The target was a DUF1987 domain-containing protein from Bacteroidales.

Target sequence: MVDKIYLEPTLTTPRVILDRESGVFLIQGKSLPEDVKSFYHPLIIWLDSYQENPNPKTVFEFDFEYFNTASSKMLLHLMNRLKMLHSQGYDVEIIWRYPQNDAELEEAGEELAEIIKVPFKILAKPEQ

Starting minibinder sequence: MTLREKREAVRQFLIRFERGEFSNPEKLDRLFDRKEDETNELPDDEFLERFMEFIEDAEEEFEQ

Folding the sequences together gives this model.
């Protein structure tokens, strides 16, 4: 069982922190992987293992600058894992951060919130 | 269609799928995965062109 995932960001892949002990769940940056399934599949597997012994509260933060279209289905798979966890009675919250001037990323977050139906915050990042 | 419009179309297709708006969703899901596997390493504009064709075909065959 993989205990924690720490991936440093690259020009084409986001930072990832999945850490049950610290309670930090974060995907941050640009998602343009050449093989989207290879990048995201280990994260999905980690979440499947996590739900066997989850924290009482899980706050999962998505802080994208950009993600390509191929990433969209894998993001839904990740969020469906969080929806499953919420349906089991655990406290789950999704935070979607987007750059203040990026209407497309804001709209994507709003669309996901309507379908996933987990406590879901959509927060603009200031332009400073 | 602009690139932004194509990205939105793919997201809306996935949302309709999650809402149960297509017949035979298990088969459609497998076809989507196969198409994605075939196009996985393409630049986003070429990926989207291939997926727009897939979406049009899927809507004709699977729409309830």
């Amino acid at each position: 069982m993989v205990d924690k995932i720490y991936l440093e960001p690259t020009l084409t892949t986001p930072r990832v922190i999945l850490d049950r002990e610290s309670g930090v769940f974060l995907i941050q940056g640009k998602s343009l992987p050449e093989d989207v399934k290879s990048f995201y599949h280990p994260l999905i597997i980690w979440l499947d293992s996590y739900q066997e012994n989850p924290n009482p509260k899980t706050v999962f933060e998505f802080d994208f600058e950009y993600f390509n279209t191929a990433s969209s289905k894998m993001l839904l798979h990740l969020m469906n894992r969080l929806k499953m966890l919420h349906s089991q009675g655990y406290d789950v919250e999704i935070i979607w951060r987007y750059p203040q001037n990026d209407a497309e990323l804001e709209e994507a977050g709003e669309e996901l919130a309507e379908i996933i139906k987990v406590p879901f915050k959509i927060l603009a990042k200031p332009e400073q | 269609m602009t690139l932004r419009e194509k990205r939105e179309a793919v997201r809306q297709f996935l949302i309709r799928f999650e809402r149960g708006e297509f017949s035979n969703p298990e088969k459609l899901d497998r076809l989507f995965d196969r198409k994605e596997d075939e196009t996985n390493e393409l630049p986003d504009d070429e990926f989207l062109e291939r997926f727009m064709e897939f979406i049009e075909d899927a809507e004709e065959e699977f729409e309830q």

Every structure and binding effect described here was computed rather than measured.

## Candidate 1: positions 32 and 41

The binder received tyrosine in place of Phe32, in helix 2, and glycine in place of Glu41, in the following loop. Neither old residue had assignable contacts, since the starting design could not be placed reliably on the target. The variant was predicted to bind far more tightly and became the parent, the design on which further substitutions were made.

Tyr32 lay against target Lys73, and Gly41 formed a backbone-to-backbone hydrogen bond with target Glu34. Glycine's flexibility may have let the loop approach, but neither substitution was tested alone.

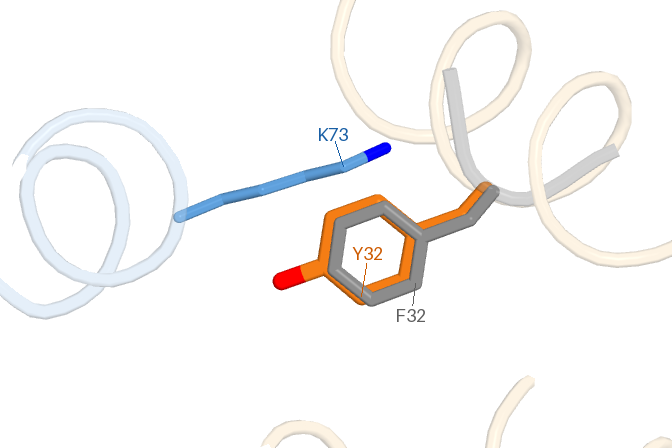
Tyrosine (orange) in place of binder Phe32 (gray), with target Lys73 (blue). Dashes in these pictures mark polar contacts in a single prediction; the discussion ignores those that don't recur across predictions.

## Candidate 2: position 18

Alanine was put in place of Glu18, a helix 1 residue that touched target Leu76 and Ile115 and hydrogen-bonded to target Asn80. The substitution was predicted to disfavor complex formation strongly, and the parent was kept. No dependable binding arrangement remained. Alanine probably fell short because it offers neither glutamate's reach nor a side chain that can hydrogen-bond.

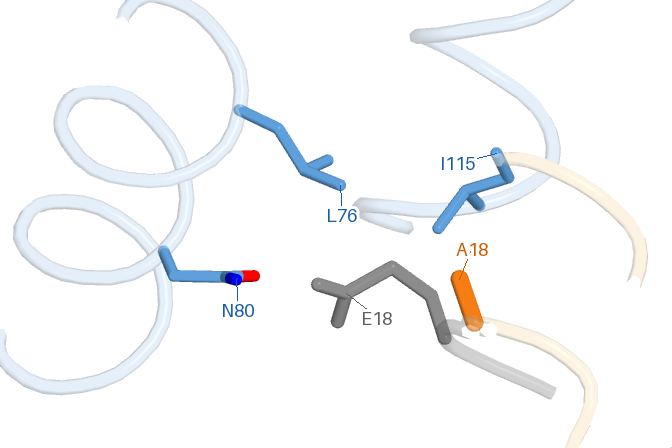
Alanine in place of binder Glu18, with target Leu76, Asn80 and Ile115.

## Candidate 3: positions 11 and 15

Helix 1 took tryptophan in place of Arg11 and valine in place of Ile15. Arg11 had formed salt bridges with target Glu104 and Glu111 and touched Ala108, while Ile15 had rested against target Glu111. With these substitutions, the binder's predicted affinity fell, and neither was retained.

Trp11 contacted target Phe67, Ser72, Ala108 and Leu112 and hydrogen-bonded to Glu111, whereas Val15 only grazed target Ile115. The added packing apparently could not offset the lost charge pairing, the shorter side chain at position 15, or both.

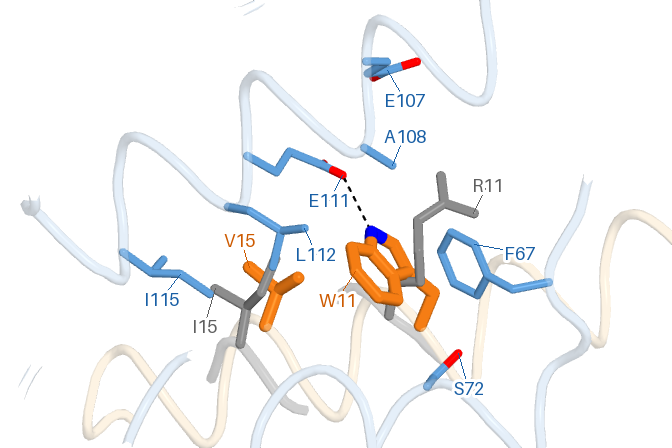
Tryptophan and valine in place of binder Arg11 and Ile15, with target residues including Phe67, Glu111 and Ile115.

## Candidate 4: positions 7, 8 and 41

This candidate had phenylalanine in place of Arg7, lysine in place of Glu8 and arginine in place of Gly41. In helix 1, Arg7 had hydrogen-bonded to target Tyr66, Thr69 and the Phe67 backbone and paired with Glu104, while Glu8 had sat near target Glu107 and Glu111. Gly41 had bonded to the backbone of target Glu34.

The predicted outcome, relative to the parent, was a large loss, and the candidate was dropped. It had no credible position on the target. Removing the polar network of Arg7 was a plausible cause, though the other substitutions may have contributed.

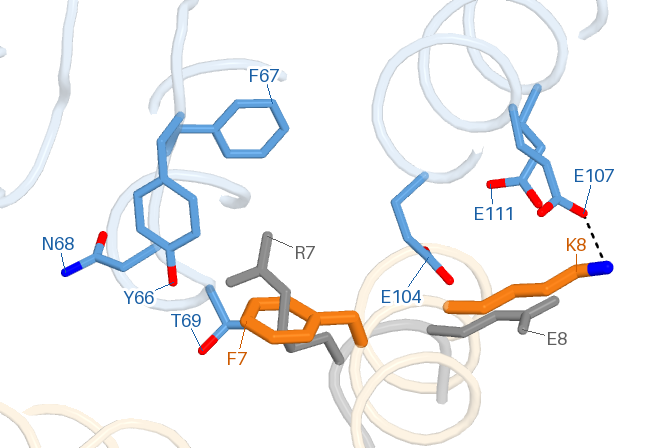
Phenylalanine and lysine in place of binder Arg7 and Glu8, with target residues including Tyr66, Glu104 and Glu107.

## Candidate 5: position 29

Tryptophan was tried in place of Asp29, which formed a salt bridge from helix 2 to target Lys73. Modelling indicated essentially unaltered binding, so the parent stood. Trp29 leaned on target Lys73 and His77, and binder Glu36 picked up a salt bridge to Lys73. These contacts may have compensated for the lost pairing.

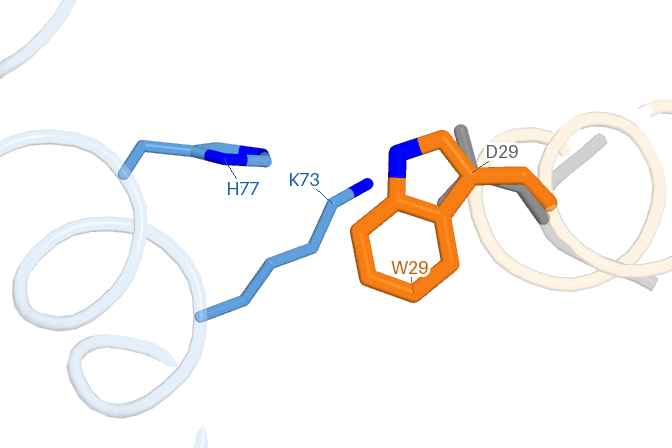
Tryptophan in place of binder Asp29, with target Lys73 and His77.

## Candidate 6: positions 11, 32 and 40

The substitutions were leucine in place of Arg11, aspartate in place of Tyr32 and tyrosine in place of Asn40. Arg11 had paired with target Glu104 and Glu111, Tyr32 had touched target Lys73, and Asn40, in the loop, had touched target Asp35. Together the changes left a much weaker predicted binder and were discarded.

The complex was too uncertain to show new contacts. Leucine cannot replace arginine's salt bridges, but with several regions altered at once, the loss could not be pinned on one.

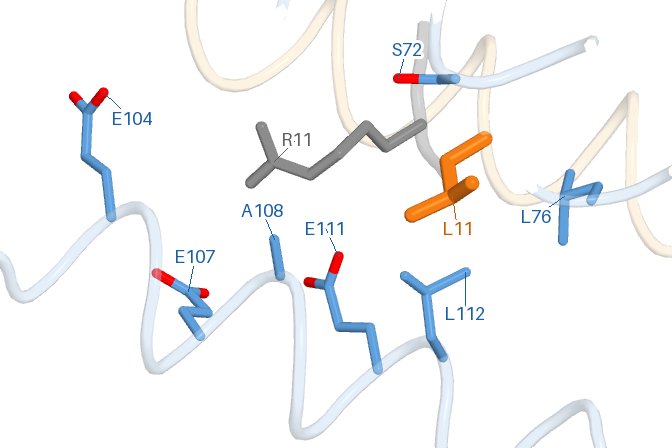
Leucine in place of binder Arg11, with target residues including Glu104, Ala108 and Glu111.

## Candidate 7: position 8

Arginine went in place of Glu8, whose negative charge on helix 1 lay close to the like charges of target Glu107 and Glu111. The resulting complex was predicted to be tighter, and this candidate became the parent.

Arg8 formed salt bridges with both glutamates. Nearby, binder Arg11 gained a bridge to target Glu107, and binder Arg4 and Ile15 reached target Ala103 and Ile115, respectively. The charge reversal likely turned repulsion into attraction along this acidic target helix.

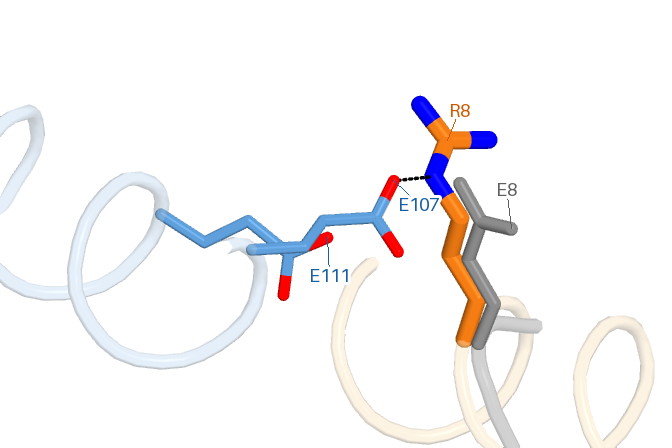
Arginine in place of binder Glu8, with target Glu107 and Glu111.

## Candidate 8: position 44

Helix 3 received glutamate in place of Asp44, which had touched target Asn68 and Thr69 and hydrogen-bonded to Tyr66 and Thr69. By prediction, the substitution favored complex formation, and it was carried forward.

Glu44 kept the contacts with target Asn68 and Thr69, including bonds to the threonine's side chain and backbone, but lost the bond to Tyr66. Binder Leu14 also met target Leu76. The extra methylene may have allowed a more comfortable fit, although the contacts did not clearly explain the gain.

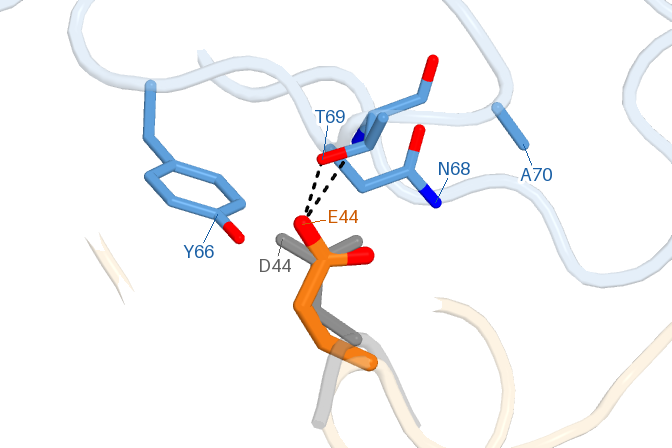
Glutamate in place of binder Asp44, with target Tyr66, Asn68, Thr69 and Ala70.

## Candidate 9: positions 8 and 41

Histidine in place of Arg8 was combined with lysine in place of Gly41. In this parent, Arg8 paired with target Glu107, and Gly41 only brushed target Glu34. Computed affinity dropped, and the parent was retained.

His8 hydrogen-bonded to target Glu111, and Lys41 lay against target Glu34. Neighboring contacts shifted, with binder Glu36 losing its salt bridge to target Lys37. A mostly neutral histidine probably suited the acidic patch less well than arginine, but the loop substitution could also have mattered.

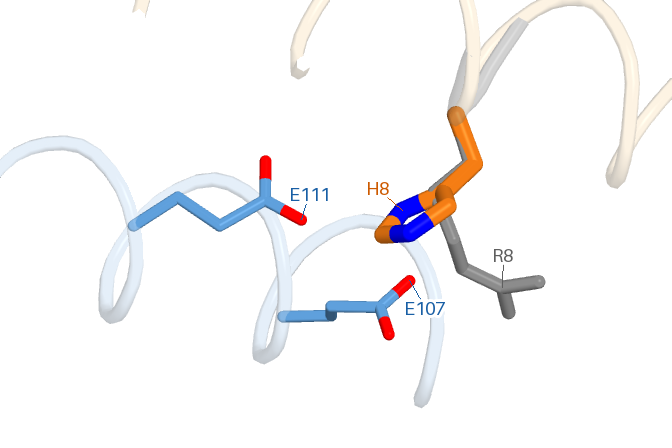
Histidine in place of binder Arg8, with target Glu107 and Glu111.

## Candidate 10: position 4

Early in helix 1, histidine was put in place of Arg4, which touched target Glu104 and formed a salt bridge with Glu107. Against the parent, the predicted result was a wash, and Arg4 stayed. His4 still touched target Glu104 and hydrogen-bonded to Glu107, while binder Arg7 gained a bond to target Thr69. A salt bridge from position 4 therefore seemed dispensable.

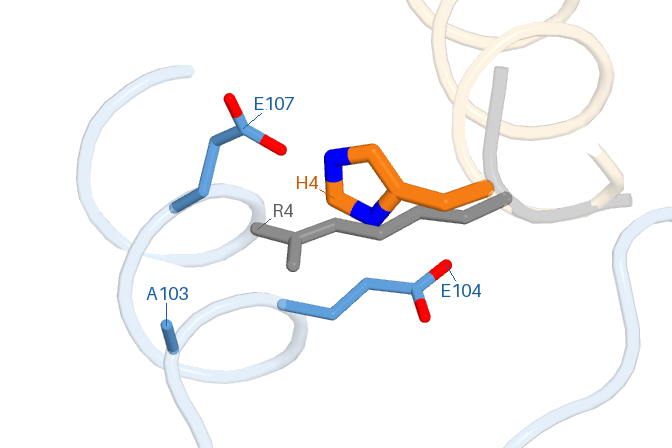
Histidine in place of binder Arg4, with target Ala103, Glu104 and Glu107.

## Candidate 11: positions 32 and 36

Helix 2 took tryptophan in place of Tyr32, which rested on target Lys73, and valine in place of Glu36, which paired with target Lys37. The calculation showed little change in binding, and the pair was not adopted.

Trp32 preserved the contact with target Lys73, while the new valine made only glancing contact with target Val36. Either the lost salt bridge mattered little, or the substitutions offset one another.

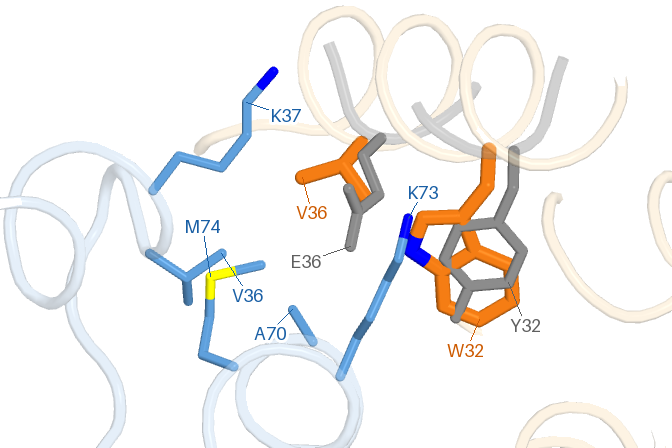
Tryptophan and valine in place of binder Tyr32 and Glu36, with target residues including Val36, Lys37 and Lys73.

## Candidate 12: position 11

Histidine was tried in place of Arg11, which by now bridged to target Glu104, Glu107 and Glu111 and touched Ala108. This left the binder far weaker in prediction, so arginine remained.

His11 merely skimmed target Ser72, and binder Arg4 lost its contacts with target Glu104 and Glu107. Histidine likely lacked both the length and the charge to engage the glutamate cluster.

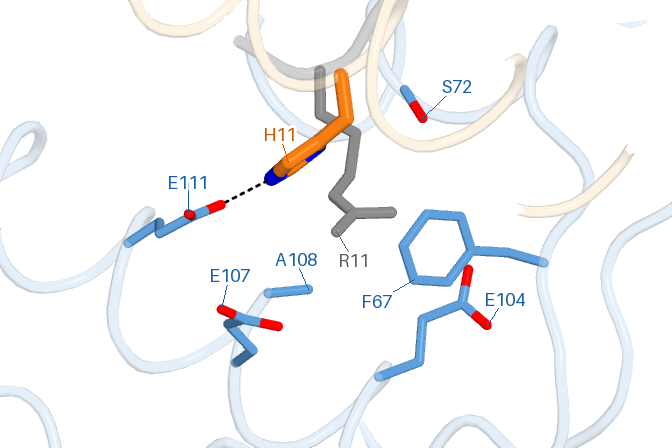
Histidine in place of binder Arg11, with target residues including Ser72, Glu104, Glu107 and Glu111.

## Candidate 13: position 15

Tyrosine went in place of Ile15, the helix 1 residue lying against target Glu111. The variant was predicted to bind about as tightly as the parent and was not taken forward. Tyr15 touched target Leu76, Glu111, Leu112 and Ile115 and hydrogen-bonded to Glu111, while binder Arg11 lost contact with target Ala108. There appeared to be room for a ring, but the contacts did not explain why the broader footprint brought no benefit.

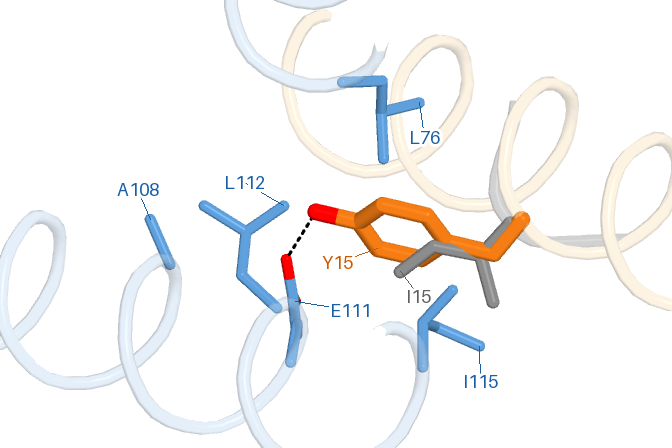
Tyrosine in place of binder Ile15, with target residues including Leu76, Glu111, Leu112 and Ile115.

## Candidate 14: position 4

Lysine was put in place of Arg4, which touched target Glu104 and paired with Glu107. The substitution was expected to leave complex formation largely unaffected, and the parent stood. Lys4 kept the contact with target Glu104 without the salt bridge. As with histidine, this suggested that position 4 depended little on that pairing.

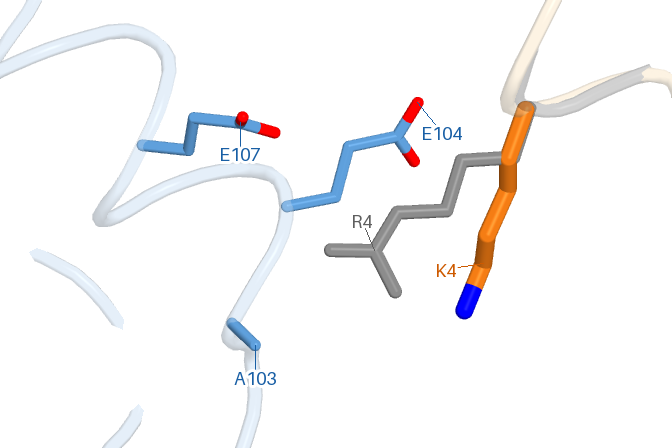
Lysine in place of binder Arg4, with target Ala103, Glu104 and Glu107.

## Candidate 15: positions 7 and 40

The binder received glycine in place of Arg7 and glutamate in place of Asn40. Arg7 had bonded to target Tyr66, Glu104 and the Phe67 backbone, and Asn40 had touched target Asp35. Predicted affinity fell sharply, and both substitutions were dropped.

Gly7 scarcely reached target Thr69, Glu40 brought a like charge near target Asp35, and binder Arg4 and Arg11 lost their bridges to target Glu107. The missing arginine, glycine's tendency to loosen helices and repulsion at the loop could each have contributed.

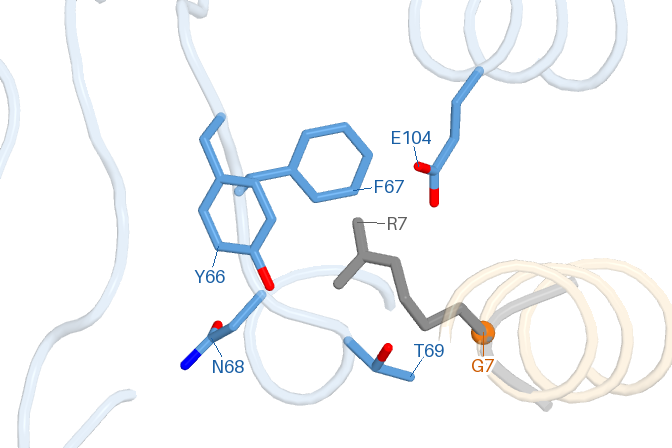
Glycine in place of binder Arg7, with target residues including Tyr66, Phe67, Thr69 and Glu104.

## Candidate 16: position 11

Glutamate in place of Arg11 reversed the charge that had paired with target Glu104, Glu107 and Glu111. Compared with the parent, the computed outcome was a loss, and Arg11 was kept.

Glu11 hydrogen-bonded to target Ser72, and binder Arg7 lost its bridge to target Glu104. Forfeiting arginine's salt bridges was again the likely cause. The contacts did not establish why glutamate cost less than histidine had.

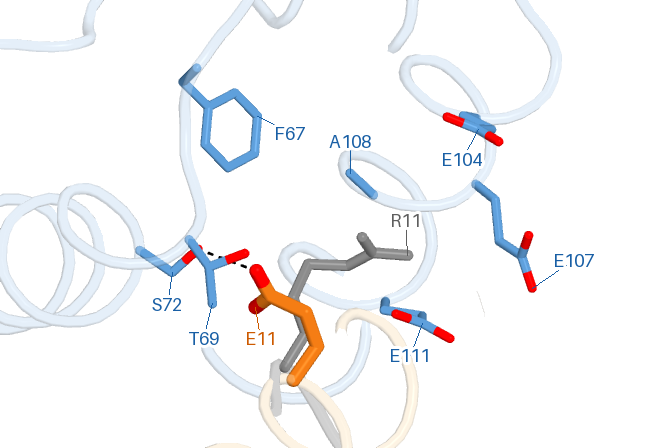
Glutamate in place of binder Arg11, with target residues including Ser72, Glu104, Glu107 and Glu111.

## Candidate 17: position 19

Helix 1 took tyrosine in place of Arg19, which formed a salt bridge with target Glu114 and touched Ile115. Modelling pointed to impaired binding, so the parent was unchanged.

Tyr19 still touched target Ile115 and hydrogen-bonded to Asn80. However, binder Leu14, Glu18 and Asp29 lost interactions with target Leu76, Ile115 and Lys73, respectively. The new bond probably did not repay these losses and the missing charge.

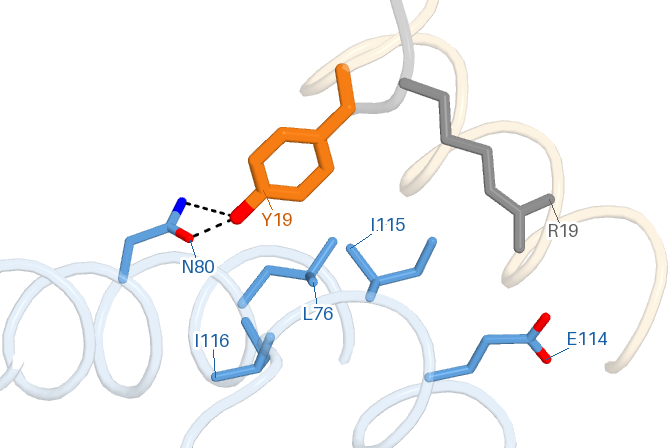
Tyrosine in place of binder Arg19, with target residues including Asn80, Glu114 and Ile115.

## Candidate 18: positions 32, 36 and 40

This candidate combined tryptophan in place of Tyr32, tyrosine in place of Glu36 and isoleucine in place of Asn40. The old residues had contacted target Lys73, Lys37 and Asp35, respectively, with Glu36 forming a salt bridge. The substitutions made a stronger predicted binder, and all were kept.

Trp32 stayed against target Lys73. Tyr36 hydrogen-bonded to the backbone of target Glu34 and Val36 and nestled among Asp35, Val36, Lys37 and Ala70, while Ile40 covered target Glu34 and Asp35. Since Trp32 had also appeared in candidate 11 without a gain, Tyr36 and Ile40 were plausible contributors, but neither was isolated.

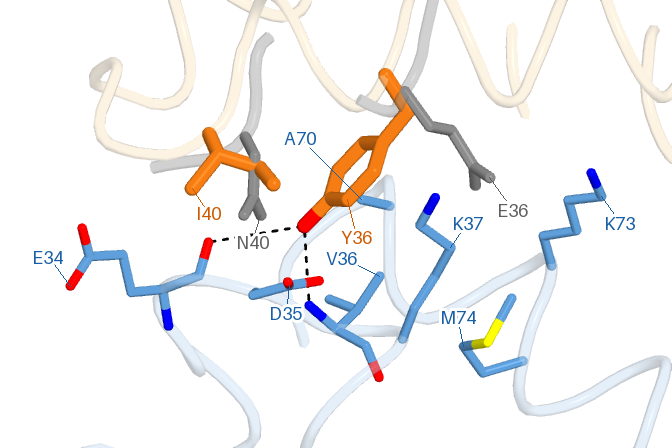
Tyrosine and isoleucine in place of binder Glu36 and Asn40, with target residues including Glu34, Asp35, Val36 and Lys37.

## The resulting design

Candidate 18 ranked best overall, with predicted binding far better than that of the starting design. It carried Arg8, Trp32, Tyr36, Ile40, Gly41 and Glu44 as its substitutions.

Final sequence: MTLREKRRAVRQFLIRFERGEFSNPEKLDRLWDRKYDETIGLPEDEFLERFMEFIEDAEEEFEQ

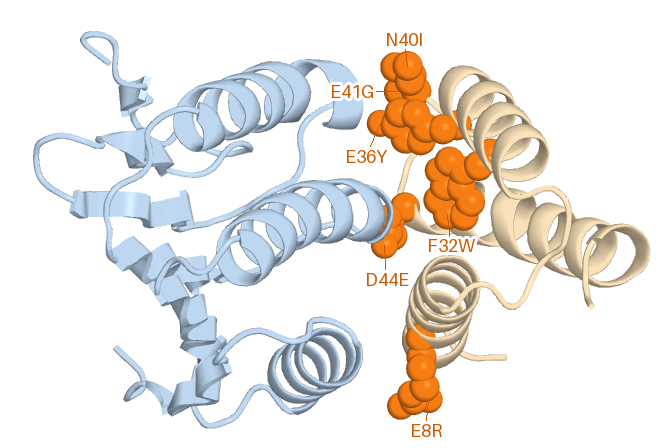
The whole final complex, with the target pale blue, the binder pale orange and side chains that differ from the start as orange spheres.

## What the predictions favored

On binder helix 1, the predictions favored long, positive side chains facing target Glu104, Glu107 and Glu111. Single substitutions supported arginine at positions 8 and 11, while the case for Arg7 rested on combined changes. Binder Glu18, bonded to target Asn80, and Arg19, beside target Ile115, were also worth preserving. Positions 4, 15 and 29 tolerated the replacements tried singly.

Elsewhere, the preferred combination had an aromatic residue at position 32 against target Lys73, with Tyr36, Ile40 and Gly41 near the target stretch from Glu34 to Lys37. At position 44, glutamate was favored over aspartate beside target Asn68 and Thr69.

The predictions argued against removing the central arginines of helix 1, presenting acidic residues at position 8 or 11, and trimming Glu18 to alanine. They also gave no support to adding a large ring merely to touch more of the target.